# Nanobody mutations against the type VI secretion system-associated protein TagF

TagF target sequence: MILPGFYGKMPATGDFVARRLPGDFVRVWDRWLAQHIVPLMGQEKWPGSTALRFLAGPASFGASAGIILQSADRVGRQFPLTVVAQLSEAPFQLAHAQAWFAEIEETAIAAQQGELTPDELDAALTALPVPPVEPGSEIITDLVMWTAHSDIFDIDPQSPAETLERIFAASWETS

Starting nanobody, numbered sequentially along the chain: EVQLVESGGGVVQPGGSLRLSCVASRITISGSGTAWYRQTPGNQRDWLATILIAGTQLYADSVKGRFTVSRDNAKNTVYLQMNSLRPEDTALYYCRDTWYGYWGQGTLVTVSS

Folding the sequences together gives this model.
Amino acid sequence: MILPGFYGKMPATGDFVARRLPGDFVRVWDRWLAQHIVPLMGQEKWPGSTALRFLAGPASFGASAGIILQSADRVGRQFPLTVVAQLSEAPFQLAHAQAWFAEIEETAIAAQQGELTPDELDAALTALPVPPVEPGSEIITDLVMWTAHSDIFDIDPQSPAETLERIFAASWETS
Amino acid sequence: EVQLVESGGGVVQPGGSLRLSCVASRITISGSGTAWYRQTPGNQRDWLATILIAGTQLYADSVKGRFTVSRDNAKNTVYLQMNSLRPEDTALYYCRDTWYGYWGQGTLVTVSS
């Protein structure tokens, strides 16, 4: 059973929340977010409700798929909210994943806007379809990221900033 | 100026195959991801496939198992091999450079009996 967990801040709480994620993942992920994602938050080029989708592999953060949102706690201290499924079995099936990403984004945005407590976010995520995995699917070894309105980009986890700025600039409105 | 030029479109019977080409100028395709899209009248462009800088290939569900994206860096060209074509694959097909966001002009594929 692959259920998404979450980590970060949401306006319904006064401190960090973490659910269904291994402690080792959270420790590495927290540091990476603080170093590379937090500096991008609040900038004009990353609109407040835009979810950053990702698919990670063994060479980056371990097999996982999810989203990152700008967020804050009850008193406005900013830190992202991540919703992520740990993919310890078959490869993630990106070809079937559009609906899954859309569902978790809608749910996480409600949490970002203060509409859900952590228990309500947990329940809503548990009610969603499982992430699409099956043998023979695409295998990502490193990291890719995109938005609902951008192309999919390779990300160097050690130097993601330029590419992330491109993701936000490469939206569909320029077509 | 940067240009992406698609070619290889045409008329083909159901079950047939076509190979589309996307030739780039003034950019090096190995330094960017390249995506294929298609569009039918009155609809938005649908993403089909992407080949990443690292060479990883990603596909939309509607084409997985039938279409293959590939790249020839020496020719600065990306290909879309389309097999088992169906009437619903009839569309204008575009390539797109993902780093800079350039589009080609499109090549028409018609699948009809």

All structures and binding outcomes below are computed predictions, and none was tested experimentally.

## G33A

The first variant changed G33 in the nanobody's CDR1 to alanine. The starting design had no reliable pose, so the glycine's contacts were unknown. Predicted binding was reduced, and the starting design remained the running best. The variant could not be placed reliably either, leaving the result unexplained.

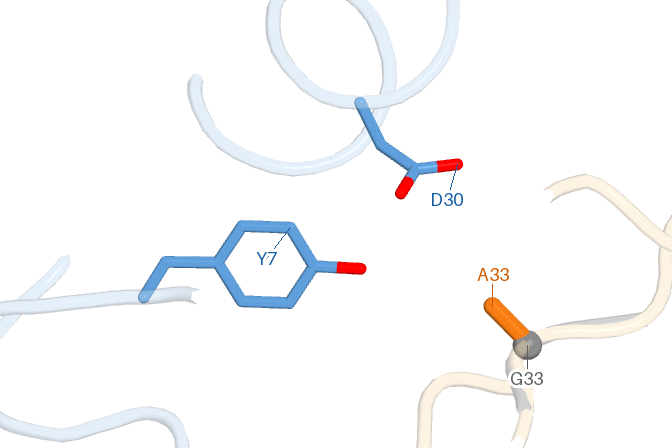
G33A near TagF Y7 and D30, with the old binder laid onto the new pose, the old residue gray, the new one orange and target residues blue. Throughout, dashed lines are the polar contacts of just the one model drawn; the text counts only contacts that most of the models share.

## L58Y, Y59H, R96E and T98D

This variant combined L58Y and Y59H in CDR2 with R96E and T98D in CDR3, all at positions without assignable contacts. It was predicted to bind worse and was dropped. Its placement was also uncertain, and no single mutation could be blamed.

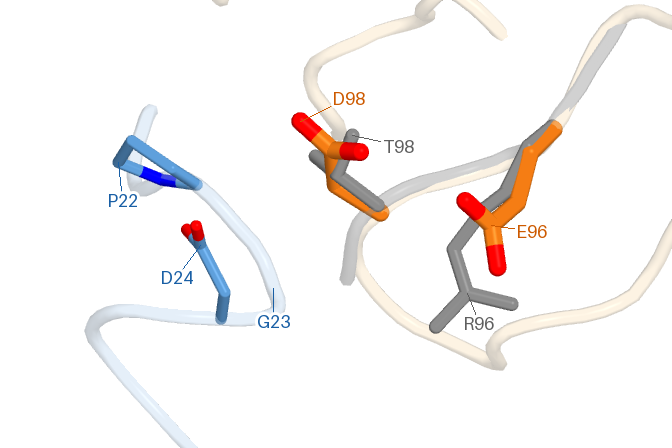
T98D and R96E near TagF P22, G23 and D24, with the old binder laid onto the new pose.

## T56S

T56S removed a methyl group from a CDR2 residue with no established contacts. Predicted binding was improved, making this variant the running best. A defined pose emerged, with S56 grazing TagF I139 and I140. The smaller side chain may have fitted more easily, although such light contacts hardly explained the gain.

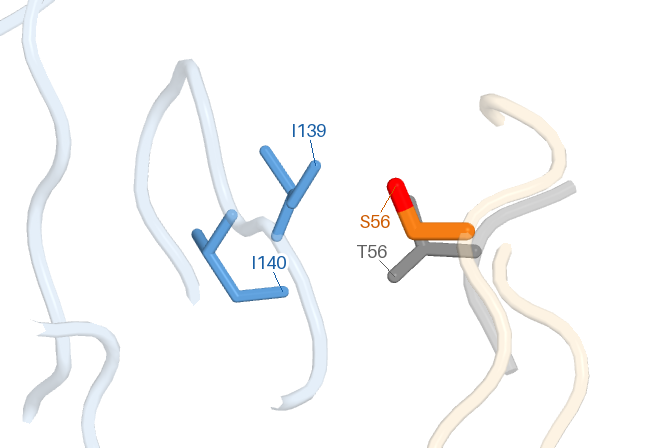
T56S beside TagF I139 and I140.

## I53R, A54S, Q57T and T98P

I53R, A54S and Q57T in CDR2 were combined with T98P in CDR3. Nanobody I53 had rested against TagF D154, to which both I53 and A54 made backbone hydrogen bonds. Q57 had brushed TagF E138, and T98 had contacted TagF D151.

The variant was predicted to bind far better, and all four mutations were carried forward. R53 kept the earlier contacts, adding a salt bridge to TagF D154 and a hydrogen bond to its backbone. P98 reached TagF F153 as well as D151. S54 and T57 made only light contacts, and framework D61 lost contact with TagF H96. Charge pairing and proline's fit against an aromatic ring plausibly helped, but neither was isolated.

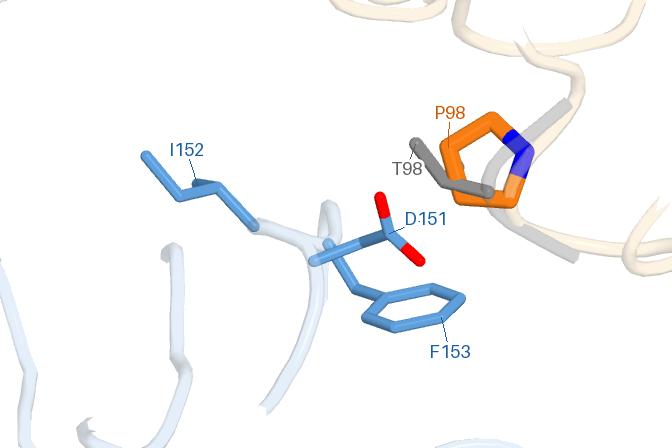
T98P beside TagF D151, I152 and F153.

## L52R, S54K, L58F and Y59H

L52R, S54K, L58F and Y59H all altered CDR2. L52 had lain against TagF V144 and D154, and S54 had grazed the latter. L58 had contacted TagF L94, E138 and I152, while Y59 had made a backbone hydrogen bond to TagF E138. Predicted binding was greatly reduced, and the set was discarded. No reliable pose remained. Added charge or bulk at the two leucine sites may have disrupted nonpolar packing.

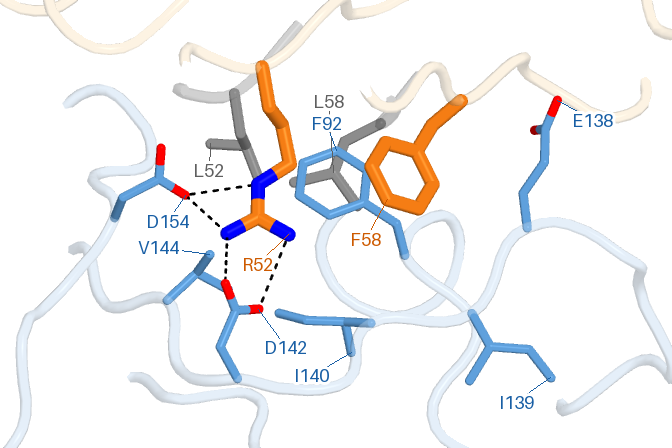
L52R and L58F among TagF residues including E138, I140, V144 and D154.

## S54A

S54A restored the original alanine where serine had lightly touched TagF D154. Predicted binding was essentially unchanged, so S54 stayed. Alanine made the same marginal contact, suggesting that the hydroxyl contributed little in this background.

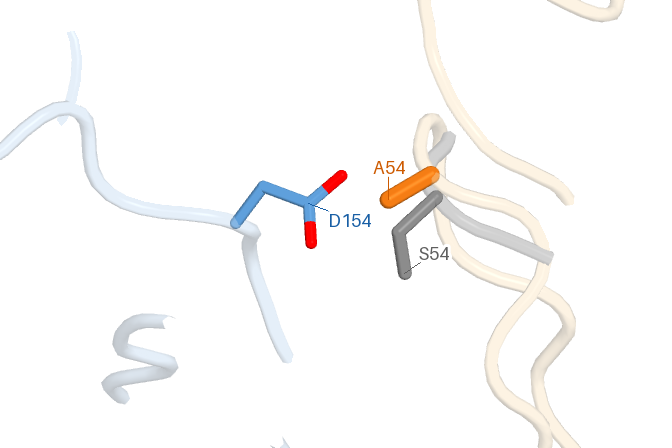
S54A beside TagF D154.

## L58Y

L58Y replaced the CDR2 leucine that sat against TagF L94, E138 and I152. The mutation was predicted to diminish binding sharply and was not kept. Tyrosine contacted TagF L94 and I140 instead. Nanobody L52 shifted from TagF V144 to I152, and R53 lost its packing against TagF D154. The larger, more polar ring probably fitted this mostly hydrophobic patch poorly and displaced its neighbors.

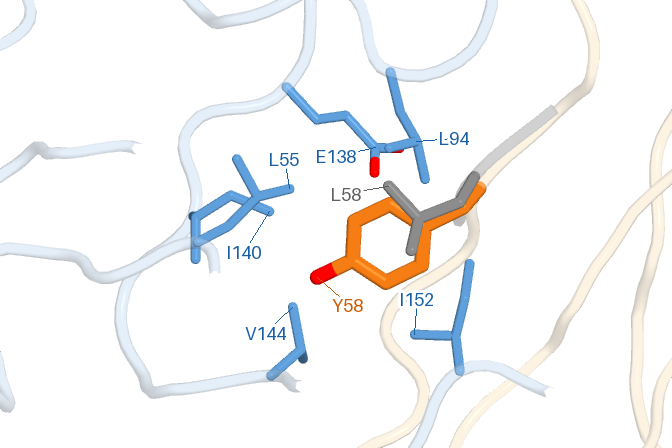
L58Y among TagF L55, L94, E138, I140, V144 and I152.

## G33A in the new background

G33A was tried again, now in a design where the CDR1 glycine made no consistent target contact. It was predicted to boost binding and joined the running best. A33 only grazed TagF D154, but nanobody S54 gained a hydrogen bond to TagF D142, while W99 lost contact with TagF F153. Alanine may have steadied the backbone in a way that helped only once the other mutations were present.

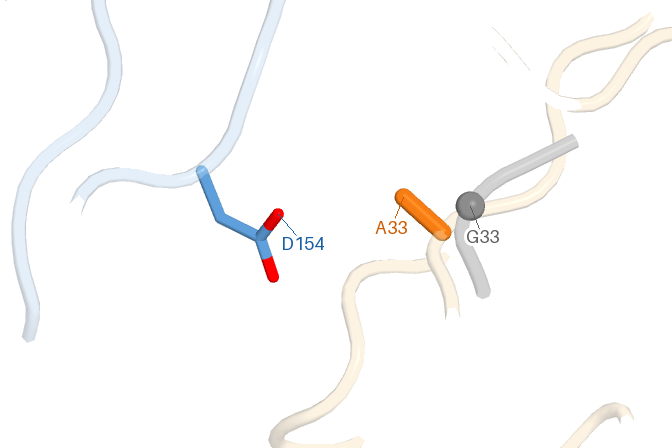
G33A beside TagF D154.

## L52E, S54Y, Y59W and P98A

L52E, S54Y and Y59W in CDR2 accompanied P98A in CDR3. L52 had contacted TagF V144 and D154, S54 had hydrogen-bonded to TagF D142, Y59 had brushed TagF A95, and P98 had rested on TagF D151 and F153. The variant was predicted to bind far worse and was set aside. It had no dependable pose. A glutamate beside TagF D154 could have caused repulsion, though the other mutations may also have contributed.

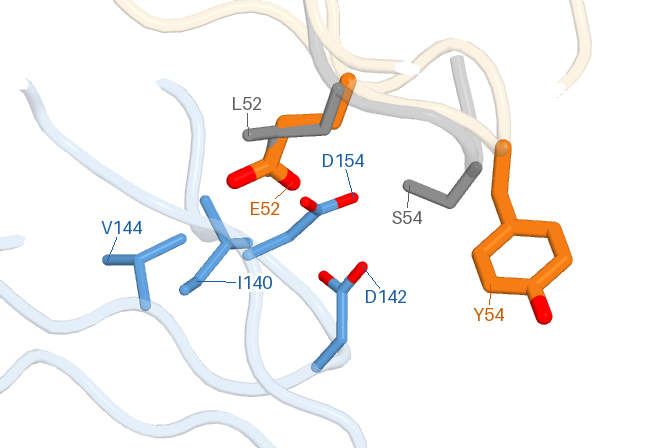
L52E and S54Y laid onto the earlier design's pose, with TagF I140, D142, V144 and D154.

## I29V

I29V shortened a CDR1 side chain that had no persistent contact with TagF. Predicted binding stayed about level, and I29 was retained. Valine likewise made no steady contact, consistent with a position outside the interface.

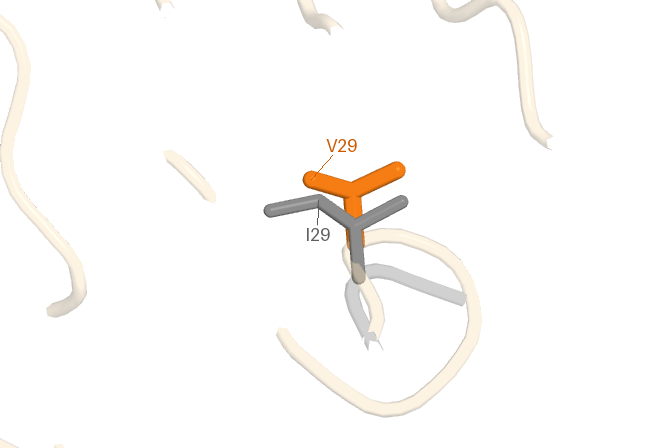
I29V, with no TagF residue close enough to be drawn.

## W99M

W99M replaced the CDR3 tryptophan that lay against TagF E162, T163 and R166 and made a backbone hydrogen bond to R166. Predicted binding was about unchanged, and the running best kept W99. Methionine lost that bond but touched the same three residues plus TagF F153, while nanobody L58 gained contact with TagF V144. A long, flexible nonpolar side chain apparently could stand in for the ring.

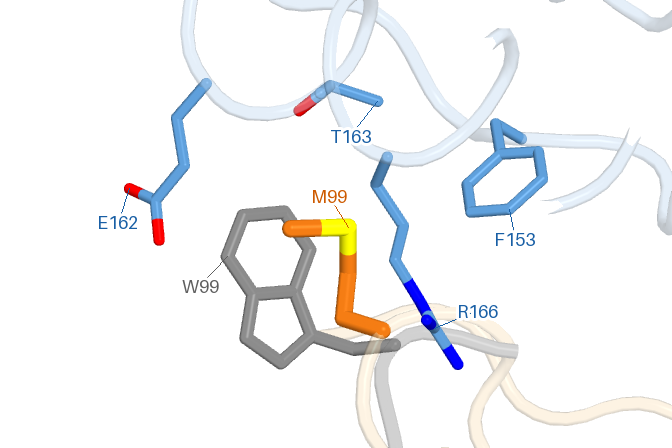
W99M beside TagF F153, E162, T163 and R166.

## R53I, S56T, P98S and W99L

The CDR2 reversions R53I and S56T were combined with P98S and W99L in CDR3. R53 had formed the salt bridge to TagF D154, and S56 had skimmed TagF I140, T141 and D142. P98 and W99 had together covered TagF D151, F153, E162, T163 and R166. Predicted binding was strongly reduced, and none of the four was kept. The pose became uncertain, perhaps through the combined loss of charge pairing and CDR3 packing.

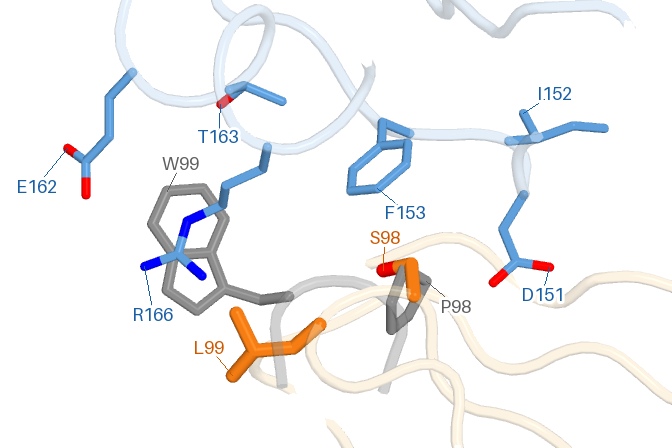
P98S and W99L with TagF residues including D151, F153, E162 and R166.

## R53D

R53D reversed the charge of the CDR2 residue paired with TagF D154. This variant was predicted to bind much worse, so R53 stayed. No reliable pose was found. Aspartate could not form the salt bridge and was probably repelled by the acidic target residue.

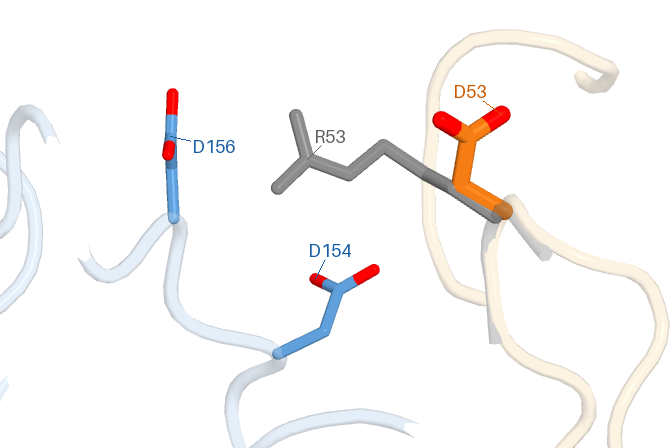
R53D laid onto the earlier design's pose, with TagF D154 and D156.

## L58P

L58P replaced the CDR2 leucine, which now nestled against TagF I140 and I152. It was predicted to diminish binding greatly and was discarded. The variant could not be confidently placed. Proline has less reach than leucine and constrains the backbone, either of which could have spoiled the hydrophobic fit.

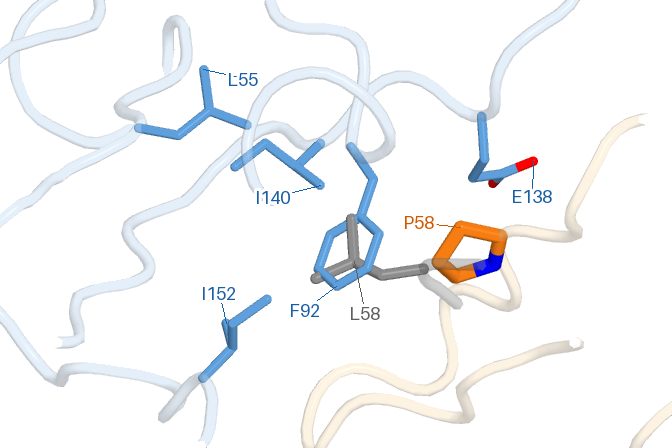
L58P among TagF L55, F92, E138, I140 and I152.

## R96Y

R96Y exchanged the CDR3 arginine that lay against TagF D151 and formed a salt bridge with it. Predicted binding was sharply reduced, and R96 was retained. The variant lacked a defined pose, probably because neutral tyrosine could not replace the charge pair.

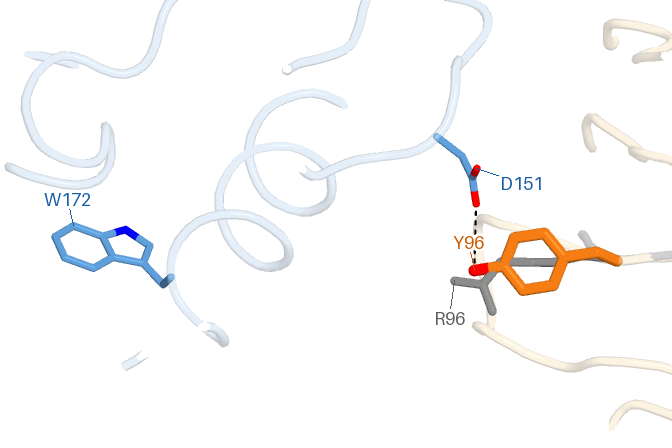
R96Y beside TagF D151 and W172.

## S54K, R96W, P98N and W99Y

S54K in CDR2 was combined with R96W, P98N and W99Y in CDR3. S54 had hydrogen-bonded to TagF D142, and R96 had paired with TagF D151. P98 had contacted TagF D151 and F153, and W99 had covered TagF E162, T163 and R166. The variant was predicted to bind far worse and was dropped. It had no trustworthy pose. Losing R96 may have sufficed, as R96Y suggested, but the four effects were not separated.

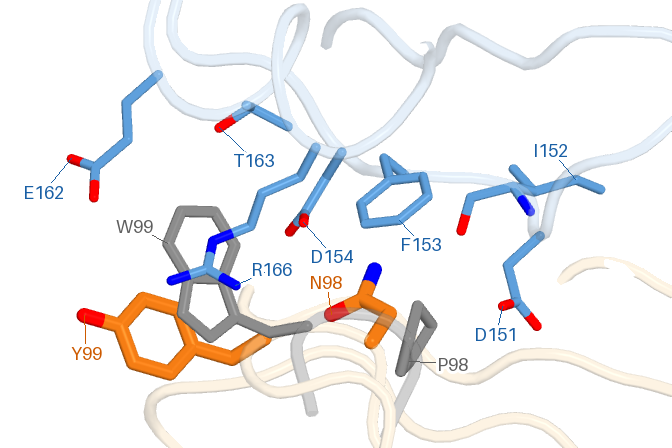
P98N and W99Y laid onto the earlier design's pose, with TagF residues including D151, F153, E162 and R166.

## The overall best design

The overall best carried G33A, I53R, A54S, T56S, Q57T and T98P: EVQLVESGGGVVQPGGSLRLSCVASRITISGSATAWYRQTPGNQRDWLATILRSGSTLYADSVKGRFTVSRDNAKNTVYLQMNSLRPEDTALYYCRDPWYGYWGQGTLVTVSS

It was predicted to bind far better than the starting nanobody, with moderate confidence in the modelled interface.

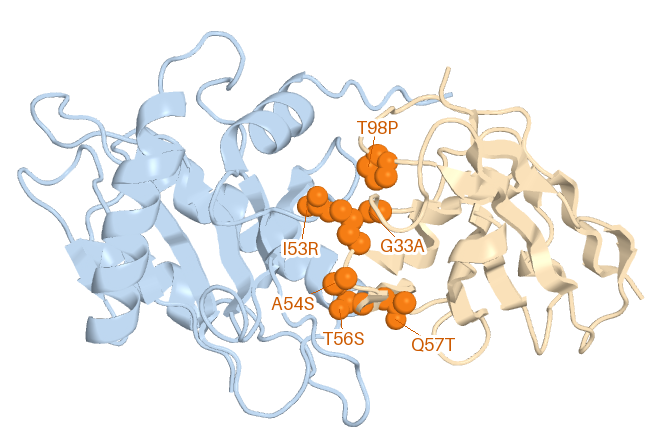
The whole complex, with TagF pale blue, the nanobody pale orange and side chains that differ from the start as orange spheres.

## What the predictions favored

The predictions favored positive charges facing TagF's aspartates, with nanobody R53 at TagF D154 and R96 at TagF D151. They also favored leucine at nanobody position 58, against TagF I140 and I152. L52 on TagF V144 and P98 on TagF F153 added nonpolar contact, though neither was varied alone. Position 99 accepted tryptophan or methionine against TagF E162, T163 and R166. Small residues suited nanobody positions 33, 54 and 56, with alanine at 33 helping only in the later background. Framework Y37, W47 and D61 contacted TagF D151, I152 and H96, respectively, but were never mutated.

The predictions argued against an acidic residue at nanobody position 53, loss of the positive charge at 96, and tyrosine or proline at 58. Charged residues at 52 and large ones at 54 were also disfavored, although only as parts of combined mutations.